# Replication protein A 70 kDa DNA-binding subunit B/D first OB fold domain-containing protein (*Ziziphus jujuba*) and a nanobody

Target sequence: MVREVKLIKDIQAQQRGWTVKVVIIEKAMPRVSKSSPNKYQRLILADEEGNKIQATIYGGDIHIFRDTLIIGKNYYISNAWVKEIGAQYQIVQNNLQWTINGRTIVEEVTGDSEIIVPAVYNFVPFSRLHTYIDSLSHVDTT

Starting nanobody sequence: DVQLQASGGGSVQAGGSLRLSCVASQNIDSFKSMGWYRQVPGSQRERVALIIDRFPLYAGSVEGRFTISRDNAKNSIYLQMNNLKPEDSAVYYCRAVGSSKYWGQGTQVTVSS

Co-folded model of the target and the binder:
């Protein structure tokens, strides 16, 4: 089953049920916060139209994505958390940030085949998630 | 106004190679993305390969066989097409995205079985 691929500019804050094809432009080394032992790792992604967005991986999730999201490679990304950020945190021309976490589906794009990765298969991510259809599209982020 | 001039199409046997060129009338550093689309008669244009920033993005059907590259000094991008298959036969169009979307003239690629 083929899922519609959207552009970064078409994704709204807190929106769910989207897939974007991106290239990894930057992947910073993980950093430790001064105020806690928690780590974070910053990325810059771009879509097929050249729209950019910053993304962040926090804490233990950094290890989950250690060997993926490689600079210059292409991925389908779904179910990252989308939120607005203040101007002081913006590192590209975009007022939104993606948080990549255990619910995020990341699939490397391969050149071997035209086979579209089925949306149902990608809906079973590396971490367990509920697989409700329409009723989950409105699950509150609080 | 941006002009894009595509060339390098032709006829080749399956398994063969071709190299497409697209020359822009302005400095290509100013574009958000640049790349190649293709169209078979009766179908919509489909994405083949793009350069975004300095990184390529490929359609799955051509990844591993096609390579897009850029030469800023010549205001040009290229598409090296290897291991060509009959389903690669199409008119190939160069596209640039800047303040607007710009299209070049097509160049025909024909792959015989």
């Amino acid at each position: 089953m083929v899922r519609e691929v959207k552009l970064i500019k078409d994704i709204q804050a807190q929106q769910r049920g989207w897939t974007v094809k991106v290239v990894i432009i930057e992947k910073a080394m993980p950093r430790v916060s001064k105020s806690s032992p928690n780590k974070y790792q910053r990325l810059i992604l771009a879509d097929e139209e050249g729209n950019k967005i910053q993304a962040t991986i926090y804490g233990g999730d950094i290890h989950i994505f250690r060997d993926t999201l490689i600079i210059g490679k292409n991925y389908y990304i779904s179910n990252a958390w989308v939120k607005e950020i203040g101007a002081q945190y913006q590192i590209v021309q975009n007022n939104l940030q993606w948080t990549i976490n255990g619910r995020t589906i990341v699939e490397e794009v391969t050149g071997d085949s035209e086979i579209i990765v089925p949306a149902v298969y990608n809906f079973v991510p590396f971490s367990r998630l509920h697989t409700y259809i329409d009723s989950l599209s409105h699950v509150d982020t609080t | 106004d941006v002009q894009l001039q595509a060339s390098g199409g032709g006829s080749v046997q399956a398994g063969g190679s071709l190299r497409l060129s697209c020359v822009a009338s302005q400095n290509i550093d100013s574009f958000k993305s640049m790349g190649w689309y293709r169209q078979v008669p009766g179908s919509q244009r489909e994405r083949v390969a793009l350069i975004i920033d300095r990184f390529p993005l490929y359609a799955g059907s051509v990844e591993g066989r096609f390579t897009i590259s850029r030469d800023n000094a010549k205001n040009s991008i290229y598409l090296q097409m290897n291991n060509l298959k009959p389903e690669d036969s199409a008119v190939y169009y160069c596209r640039a995205v800047g303040s607007s979307k710009y299209w070049g003239q097509g160049t025909q690629v024909t792959v015989s079985s």

Nothing here was measured in a laboratory: the structures and the effects on binding are all computational predictions, and residues are numbered in order along each chain.

## CDR2, with CDR1 and CDR3 beside it

Q: The first mutant carries I52L + D53E, both in the binder's CDR2. The incumbent, which is the starting design, has no reliably modelled pose, so what I52 and D53 touch is unknown. Does the mutant bind the target better or worse than the incumbent?

A: Worse, by prediction. The swaps are conservative: leucine is an isomer of isoleucine, and glutamate keeps aspartate's negative charge on a longer side chain. The mutant has no dependable pose either, so the contacts cannot explain the decline, and the two swaps cannot be separated. The starting design stays the incumbent.

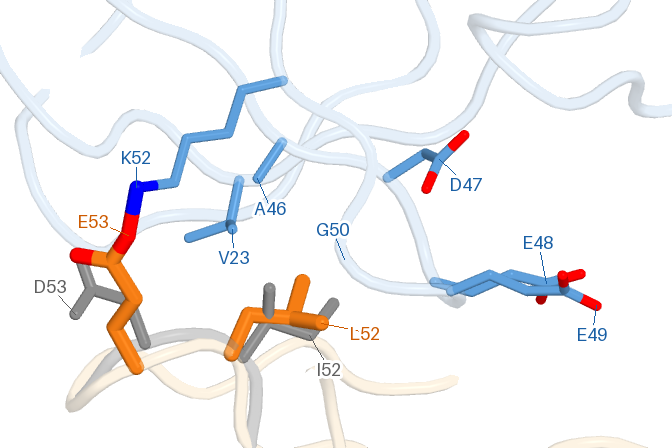
Close-up of I52L + D53E, with the old side chains in gray, the new ones in orange and the target's residues, among them V23, E48, E49 and K52, in blue. Only one of the repeated predictions is pictured each time, with dashes for its possible hydrogen bonds; the text follows the consensus of the predictions, so the two can differ.

Q: Next comes S33A + V97I, one swap in CDR1 and one in CDR3. The old residues' contacts are still unknown. If we introduce the pair, should we expect the binder to improve?

A: No, a decline is expected. S33A removes a hydroxyl, and with it a chance to hydrogen-bond; V97I adds a little greasy bulk. Either change could matter, but without a trustworthy pose the model shows no contact gained or lost. The incumbent is unchanged.

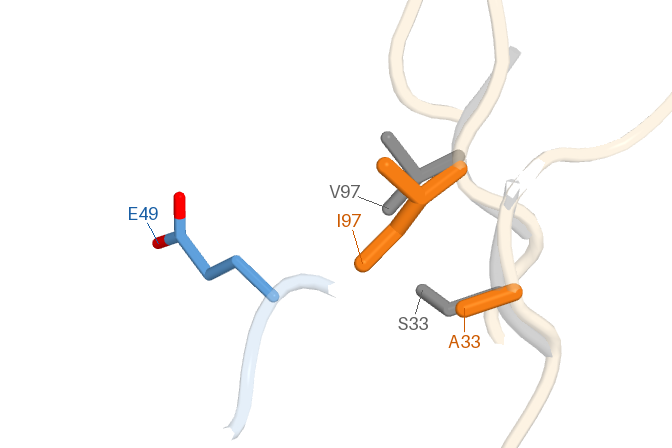
Close-up of S33A + V97I, the old binder laid onto the new pose, with the target's E49 drawn.

Q: F55 sits in the middle of CDR2, and its partners on the target are not yet established. Does F55V, made alone, give this binder better affinity than the incumbent has?

A: No, poorer affinity is predicted. Valine is still hydrophobic, but it is much smaller than phenylalanine and has no aromatic ring. The likely reason is that lost size and aromaticity, though no firm pose is there to confirm it. F55 stays.

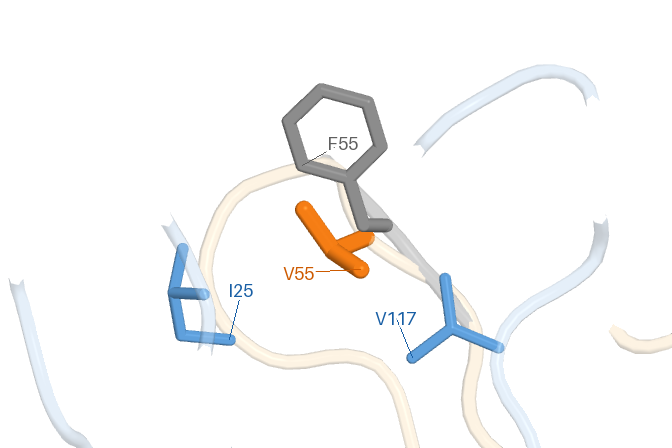
Close-up of F55V, the old binder laid onto the new pose, with the target's I25 and V117 drawn.

Q: S33Y + P56L returns to CDR1 and adds a swap in CDR2. Neither S33 nor P56 has a known contact. Does the mutant bind better or worse than the incumbent?

A: Worse, as computed. Tyrosine is far bulkier than serine, and leucine gives up proline's rigid ring. Crowding at position 33 is possible, but the modelling places neither new residue with confidence, and the result belongs to the pair. Both old residues are kept.

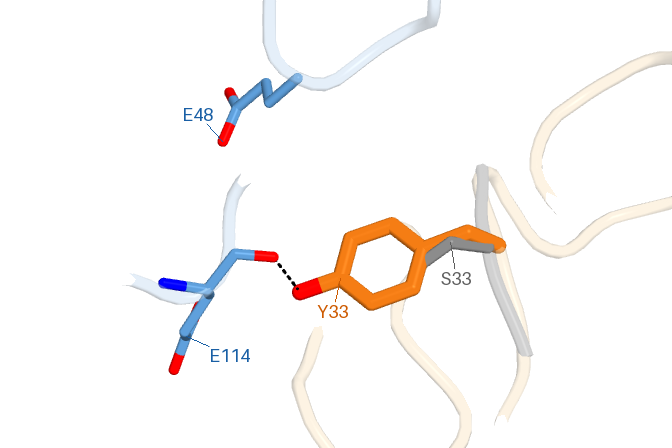
Close-up of S33Y, the old binder laid onto the new pose, with the target's E48 and E114 drawn.

## Along CDR2, from position 50 to position 58

Q: D53R + Y58L changes two CDR2 residues whose partners remain unclear. Should we expect this mutant to improve on the incumbent?

A: No, the prediction is a decline. D53R turns a negative side chain into a positive one, while Y58L trades an aromatic ring with a hydroxyl for a plain aliphatic group. Those are two large changes in character, and with the pose unsettled there is no telling which one costs more. The incumbent holds.

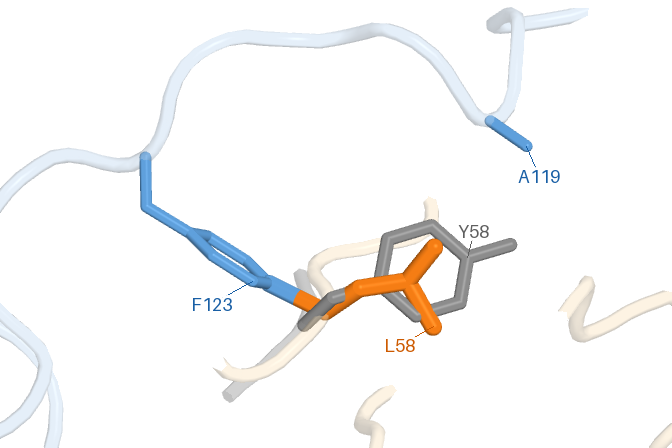
Close-up of Y58L, the old binder laid onto the new pose, with the target's A119 and F123 drawn.

Q: R54, also in CDR2, is a long, positively charged residue, again without an established contact. Does R54T give better affinity than the incumbent has?

A: No, poorer affinity is expected. Threonine is short and uncharged, so any attraction between R54 and an acidic group on the target would go. This swap is made alone, so the predicted loss is its own, but the contacts behind it are not visible. R54 remains.

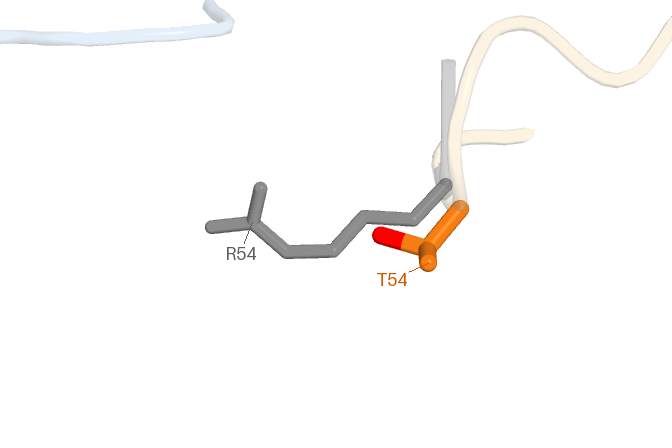
Close-up of R54T, with no target residue close enough to be drawn.

Q: L57I + Y58E alters two neighbours near the end of CDR2. Where the old pair sits against the target is uncertain. Is the mutant a better or a worse binder than the incumbent?

A: Worse, according to the predictions. L57I barely changes the chemistry, whereas Y58E replaces an aromatic ring with a negative charge. The second looks the more disruptive on paper, yet the pair was never split and the model offers no solid contacts to judge by. Neither swap is carried forward.

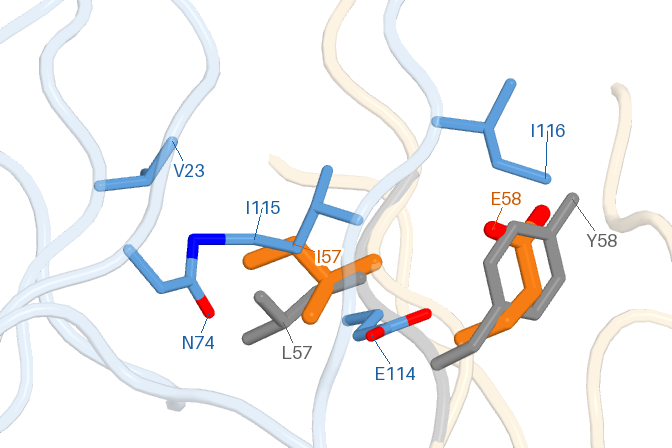
Close-up of L57I + Y58E, the old binder laid onto the new pose, with target residues including V23, N74 and E114 drawn.

Q: I52Y + L57K puts an aromatic residue and a positive charge where CDR2 had two aliphatic side chains. The contacts of I52 and L57 are still unresolved. If we introduce both, does the binder improve?

A: No, a decline is predicted. Both swaps replace a purely greasy side chain with a partly polar or charged one, which may suit this part of the binder poorly. That is only a guess, since the mutant also lacks a convincing pose. The starting design is still the incumbent.

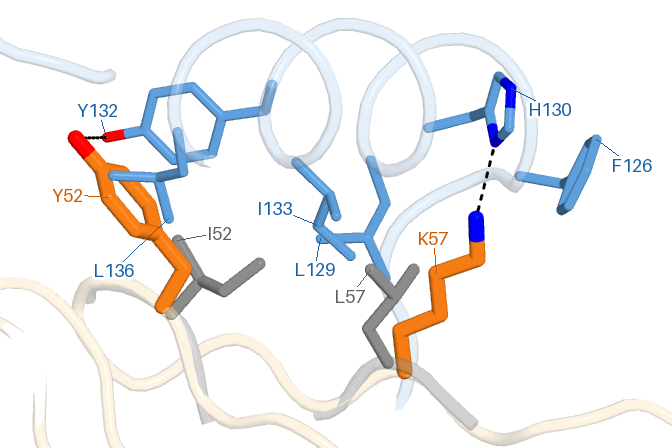
Close-up of I52Y + L57K, the old binder laid onto the new pose, with target residues including F126, H130 and Y132 drawn.

Q: L50 opens CDR2, and like its neighbours it has no confirmed partner. Does L50P, made alone, give the binder better affinity than the incumbent has?

A: Yes, far better affinity is predicted. The mutant also has a pose the model can support, in which P50 packs against the target's E48. Proline is more rigid than leucine, so it may help hold CDR2 in a shape that suits the target; that is an inference, as one small contact hardly accounts for so large a gain. P50 is carried forward, and this mutant is the new incumbent.

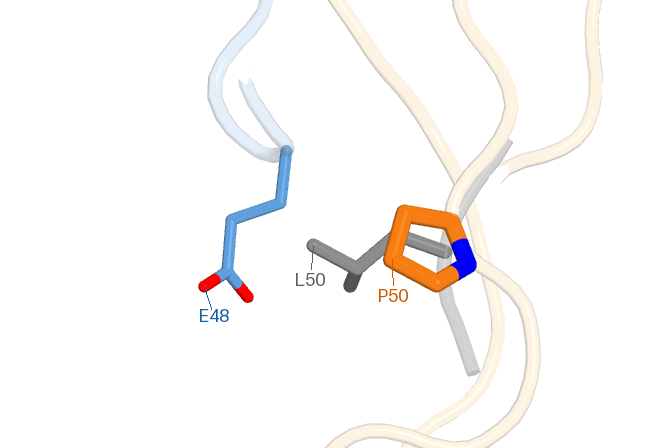
Close-up of L50P, with the target's E48 drawn.

## CDR2 and CDR3 around the target's glutamates

Q: F55L + K101T now has contacts to lose. In the incumbent, F55 packs on the target's V23, I25, I71 and G72, while K101 in CDR3 packs on the target's E49 and forms a salt bridge with it, despite lying near the like-charged K9. Does the mutant bind better or worse?

A: Far worse, by prediction, and the confident pose is gone. Leucine has no aromatic ring, and threonine has no charge to pair with E49. Either loss could hurt, and the pair does not show how much each contributes. F55 and K101 stay.

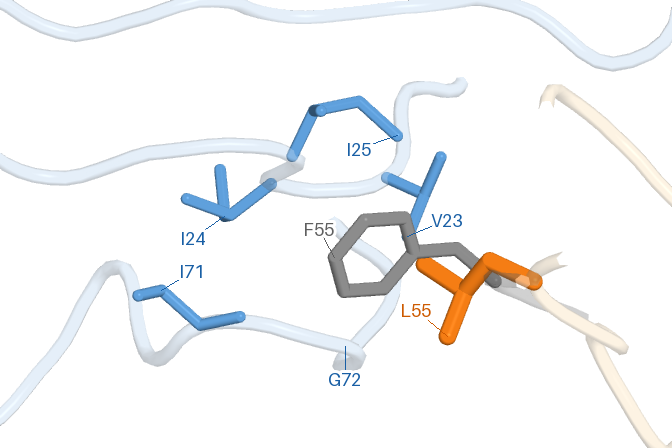
Close-up of F55L, with the target's V23, I24, I25, I71 and G72 drawn.

Q: L57S + K101R tries CDR3 again, this time keeping its charge. The incumbent's L57 packs on the target's K21, V22, V23, D47, E48 and N74, and K101 has the E49 salt bridge. Should we expect improvement?

A: Yes, improvement is predicted. R101 keeps the salt bridge and packing with E49, still close to K9. S57 keeps only slight contact with K21 and N74, so the gain does not come from more contact there. The pose shifts: the binder's I52 now packs on V23 and D53 on I25, and S33's side chain bonds to the backbone of E49 instead of E48. S33's packing on E49 and Y37's hydrogen bond to E48 are lost. The new placement may suit the interface better overall, but neither swap can claim the credit. Both are carried forward, alongside P50.

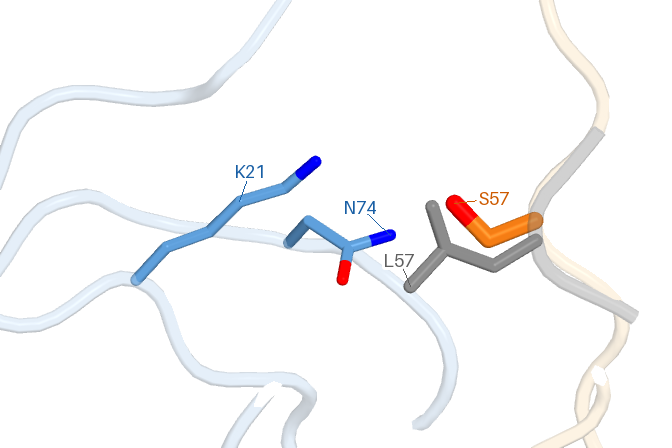
Close-up of L57S, the old binder laid onto the new pose, with the target's K21 and N74 drawn.

Q: S57R + R95S pairs CDR2 with CDR3. S57 only grazes the target's K21 and N74, while the side chain of R95 hydrogen-bonds to the backbone of the target's E48. Does the mutant have better affinity than the incumbent?

A: No, far poorer affinity is predicted, and no confident pose survives. R57 would bring a positive charge toward the target's K21, and S95 is too short to replace arginine's reach. Both are plausible costs, but they arrive together and cannot be told apart. S57 and R95 are kept.

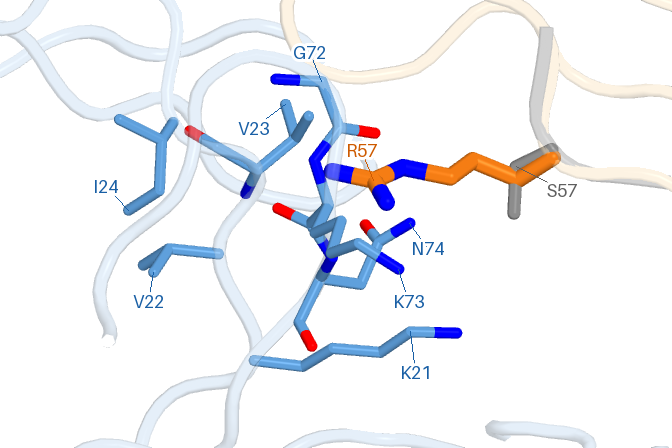
Close-up of S57R, the mutant laid onto the incumbent's pose, with target residues including K21, V23, K73 and N74 drawn.

## Position 55 and the residues around it

Q: F55Y adds just a hydroxyl to the ring that packs on the target's V23, I25, I71 and G72. Does it leave the binder better or worse than the incumbent?

A: Far worse, as modelled, even though Y55 packs on the same four residues. The likely reason is that a polar hydroxyl is poorly suited to greasy surroundings. The pose also shifts: I52 loses V23 and D53 loses I25, while the binder's R47 gains a salt bridge with E48. That extra bridge does not rescue the prediction. F55 stays.

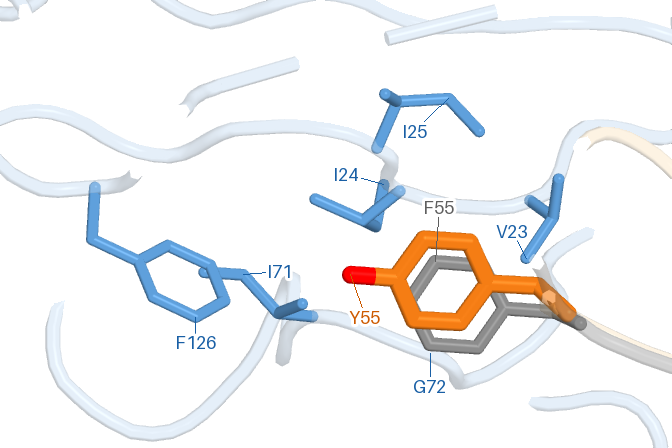
Close-up of F55Y, with target residues including V23, I25, I71 and G72 drawn.

Q: I52L + S100N joins a CDR2 swap to one in CDR3. I52 packs on the target's V23 and E48; S100 has no steady contact with the target. Should we expect the binder to improve?

A: No, a large decline is expected. L52 still packs on V23 and E48, and N100 gains no steady contact, so the swapped positions explain little. Elsewhere, S33 loses its hydrogen bond to the backbone of E49 while D53 newly packs on the target's K52. The lost bond may be part of the cost, but the contacts do not account for its size. The incumbent is unchanged.

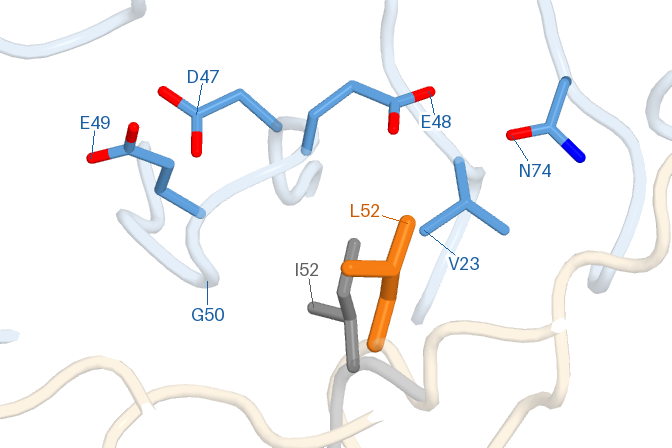
Close-up of I52L, the old binder laid onto the new pose, with target residues including V23, E48 and E49 drawn.

Q: F55S + Y102V replaces the packed ring of F55 with a small polar side chain, and also changes Y102 in CDR3, which has no steady target contact. Does this give better affinity than the incumbent has?

A: No, far poorer affinity is predicted, and the model no longer settles on a pose. Serine is too small and too polar to replace phenylalanine against V23, I25 and I71, which is the likelier problem. Y102V may contribute too. Neither swap is kept.

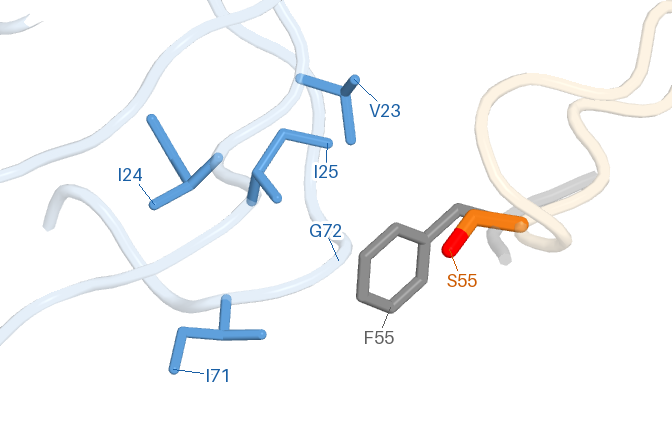
Close-up of F55S, the mutant laid onto the incumbent's pose, with the target's V23, I24, I25, I71 and G72 drawn.

Q: F55Y + R101L combines the tyrosine swap with the loss of a charge. F55 packs on V23, I25, I71 and G72, and R101 makes the salt bridge with the target's E49. Is the mutant better or worse than the incumbent?

A: Far worse, by prediction. Y55 keeps its four packing partners, but L101 has no steady contact, as an uncharged side chain cannot pair with E49. The shifted pose also costs R54 its hydrogen bond to the backbone of I25, though P50 packs on E48 again. F55Y is predicted to be harmful alone, so the share due to R101L is unclear. F55 and R101 remain.

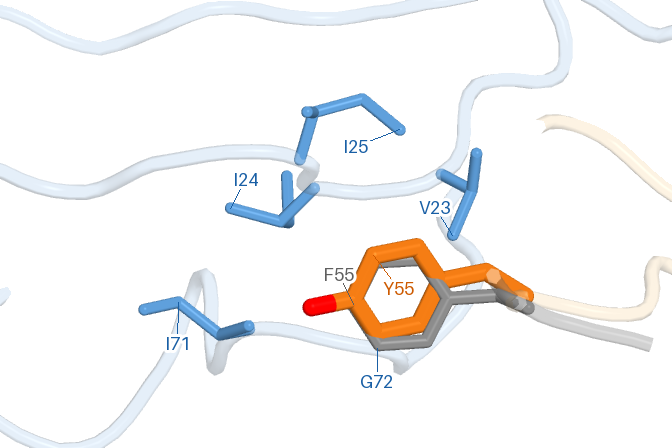
Close-up of F55Y, with the target's V23, I24, I25, I71 and G72 drawn.

Q: F55I + S100T keeps position 55 hydrophobic but removes the ring, and adds a methyl group at S100, which touches nothing steadily. Should we expect improvement?

A: No, a large decline is predicted, without a confident pose. Isoleucine is greasy but not aromatic, so it probably cannot fill the space of phenylalanine's ring. S100T came along with it, so some doubt remains. The incumbent holds.

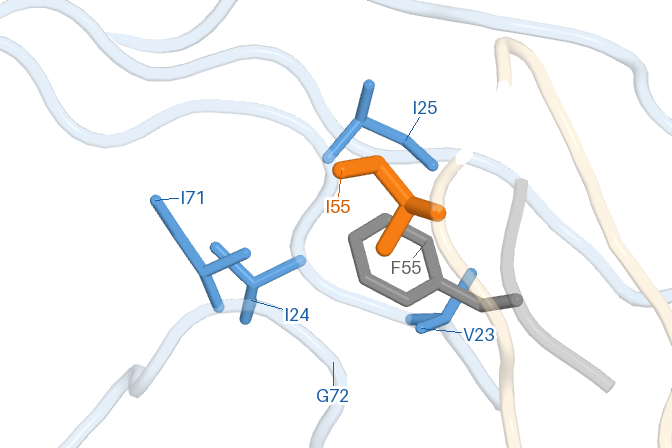
Close-up of F55I, with the target's V23, I24, I25, I71 and G72 drawn.

## The design that remains

The overall best is the mutant carrying L50P + L57S + K101R. It is predicted to bind far better than the starting design, through an interface modelled with moderate confidence.

Final nanobody sequence: DVQLQASGGGSVQAGGSLRLSCVASQNIDSFKSMGWYRQVPGSQRERVAPIIDRFPSYAGSVEGRFTISRDNAKNSIYLQMNNLKPEDSAVYYCRAVGSSRYWGQGTQVTVSS

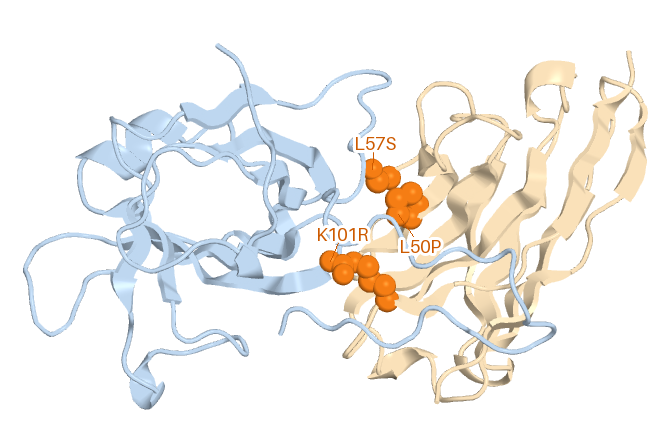
The whole final complex, with the target in pale blue, the binder in pale orange and the side chains that differ from the start as orange spheres.

## What this target wants from a binder

The predictions favor a phenylalanine at binder position 55, set against the target's V23, I25, I71 and G72. Every replacement tried is predicted to be worse: smaller aliphatic residues, serine, and even tyrosine, which keeps the ring but adds a hydroxyl. Valine and tyrosine were tested alone; the others had company. Nearby, I52 packs on V23 and E48, and no swap there helped, though each was paired.

Around that greasy center, the target offers charges to match. Position 101 favors a positive side chain facing E49, with arginine and lysine both making the salt bridge; threonine and leucine appear only in losing pairs. R54 pairs with E26 and also bonds to the backbone of I25, and losing it alone is predicted to hurt. D53 pairs with K52, so a negative charge fits there, although even glutamate fared worse in its pair.

Small polar contacts complete the picture. S33 and R95 use their side chains to bond to the backbone of E49 and E48, and K32 bonds to N51. The backbones of G60 and S61 bond to D112. Swaps at S33 and R95 were predicted to be worse, but always in pairs.

At position 50, proline is the clearest single gain, though it makes no steady contact in the final model, so its value may lie in loop shape. Position 57 accepts serine in a winning pair, while arginine, near K21, appears in a losing one. What the predictions advise against is shrinking or polarizing position 55, dropping the charge at 54 or 101, and judging a swap by its contact count alone.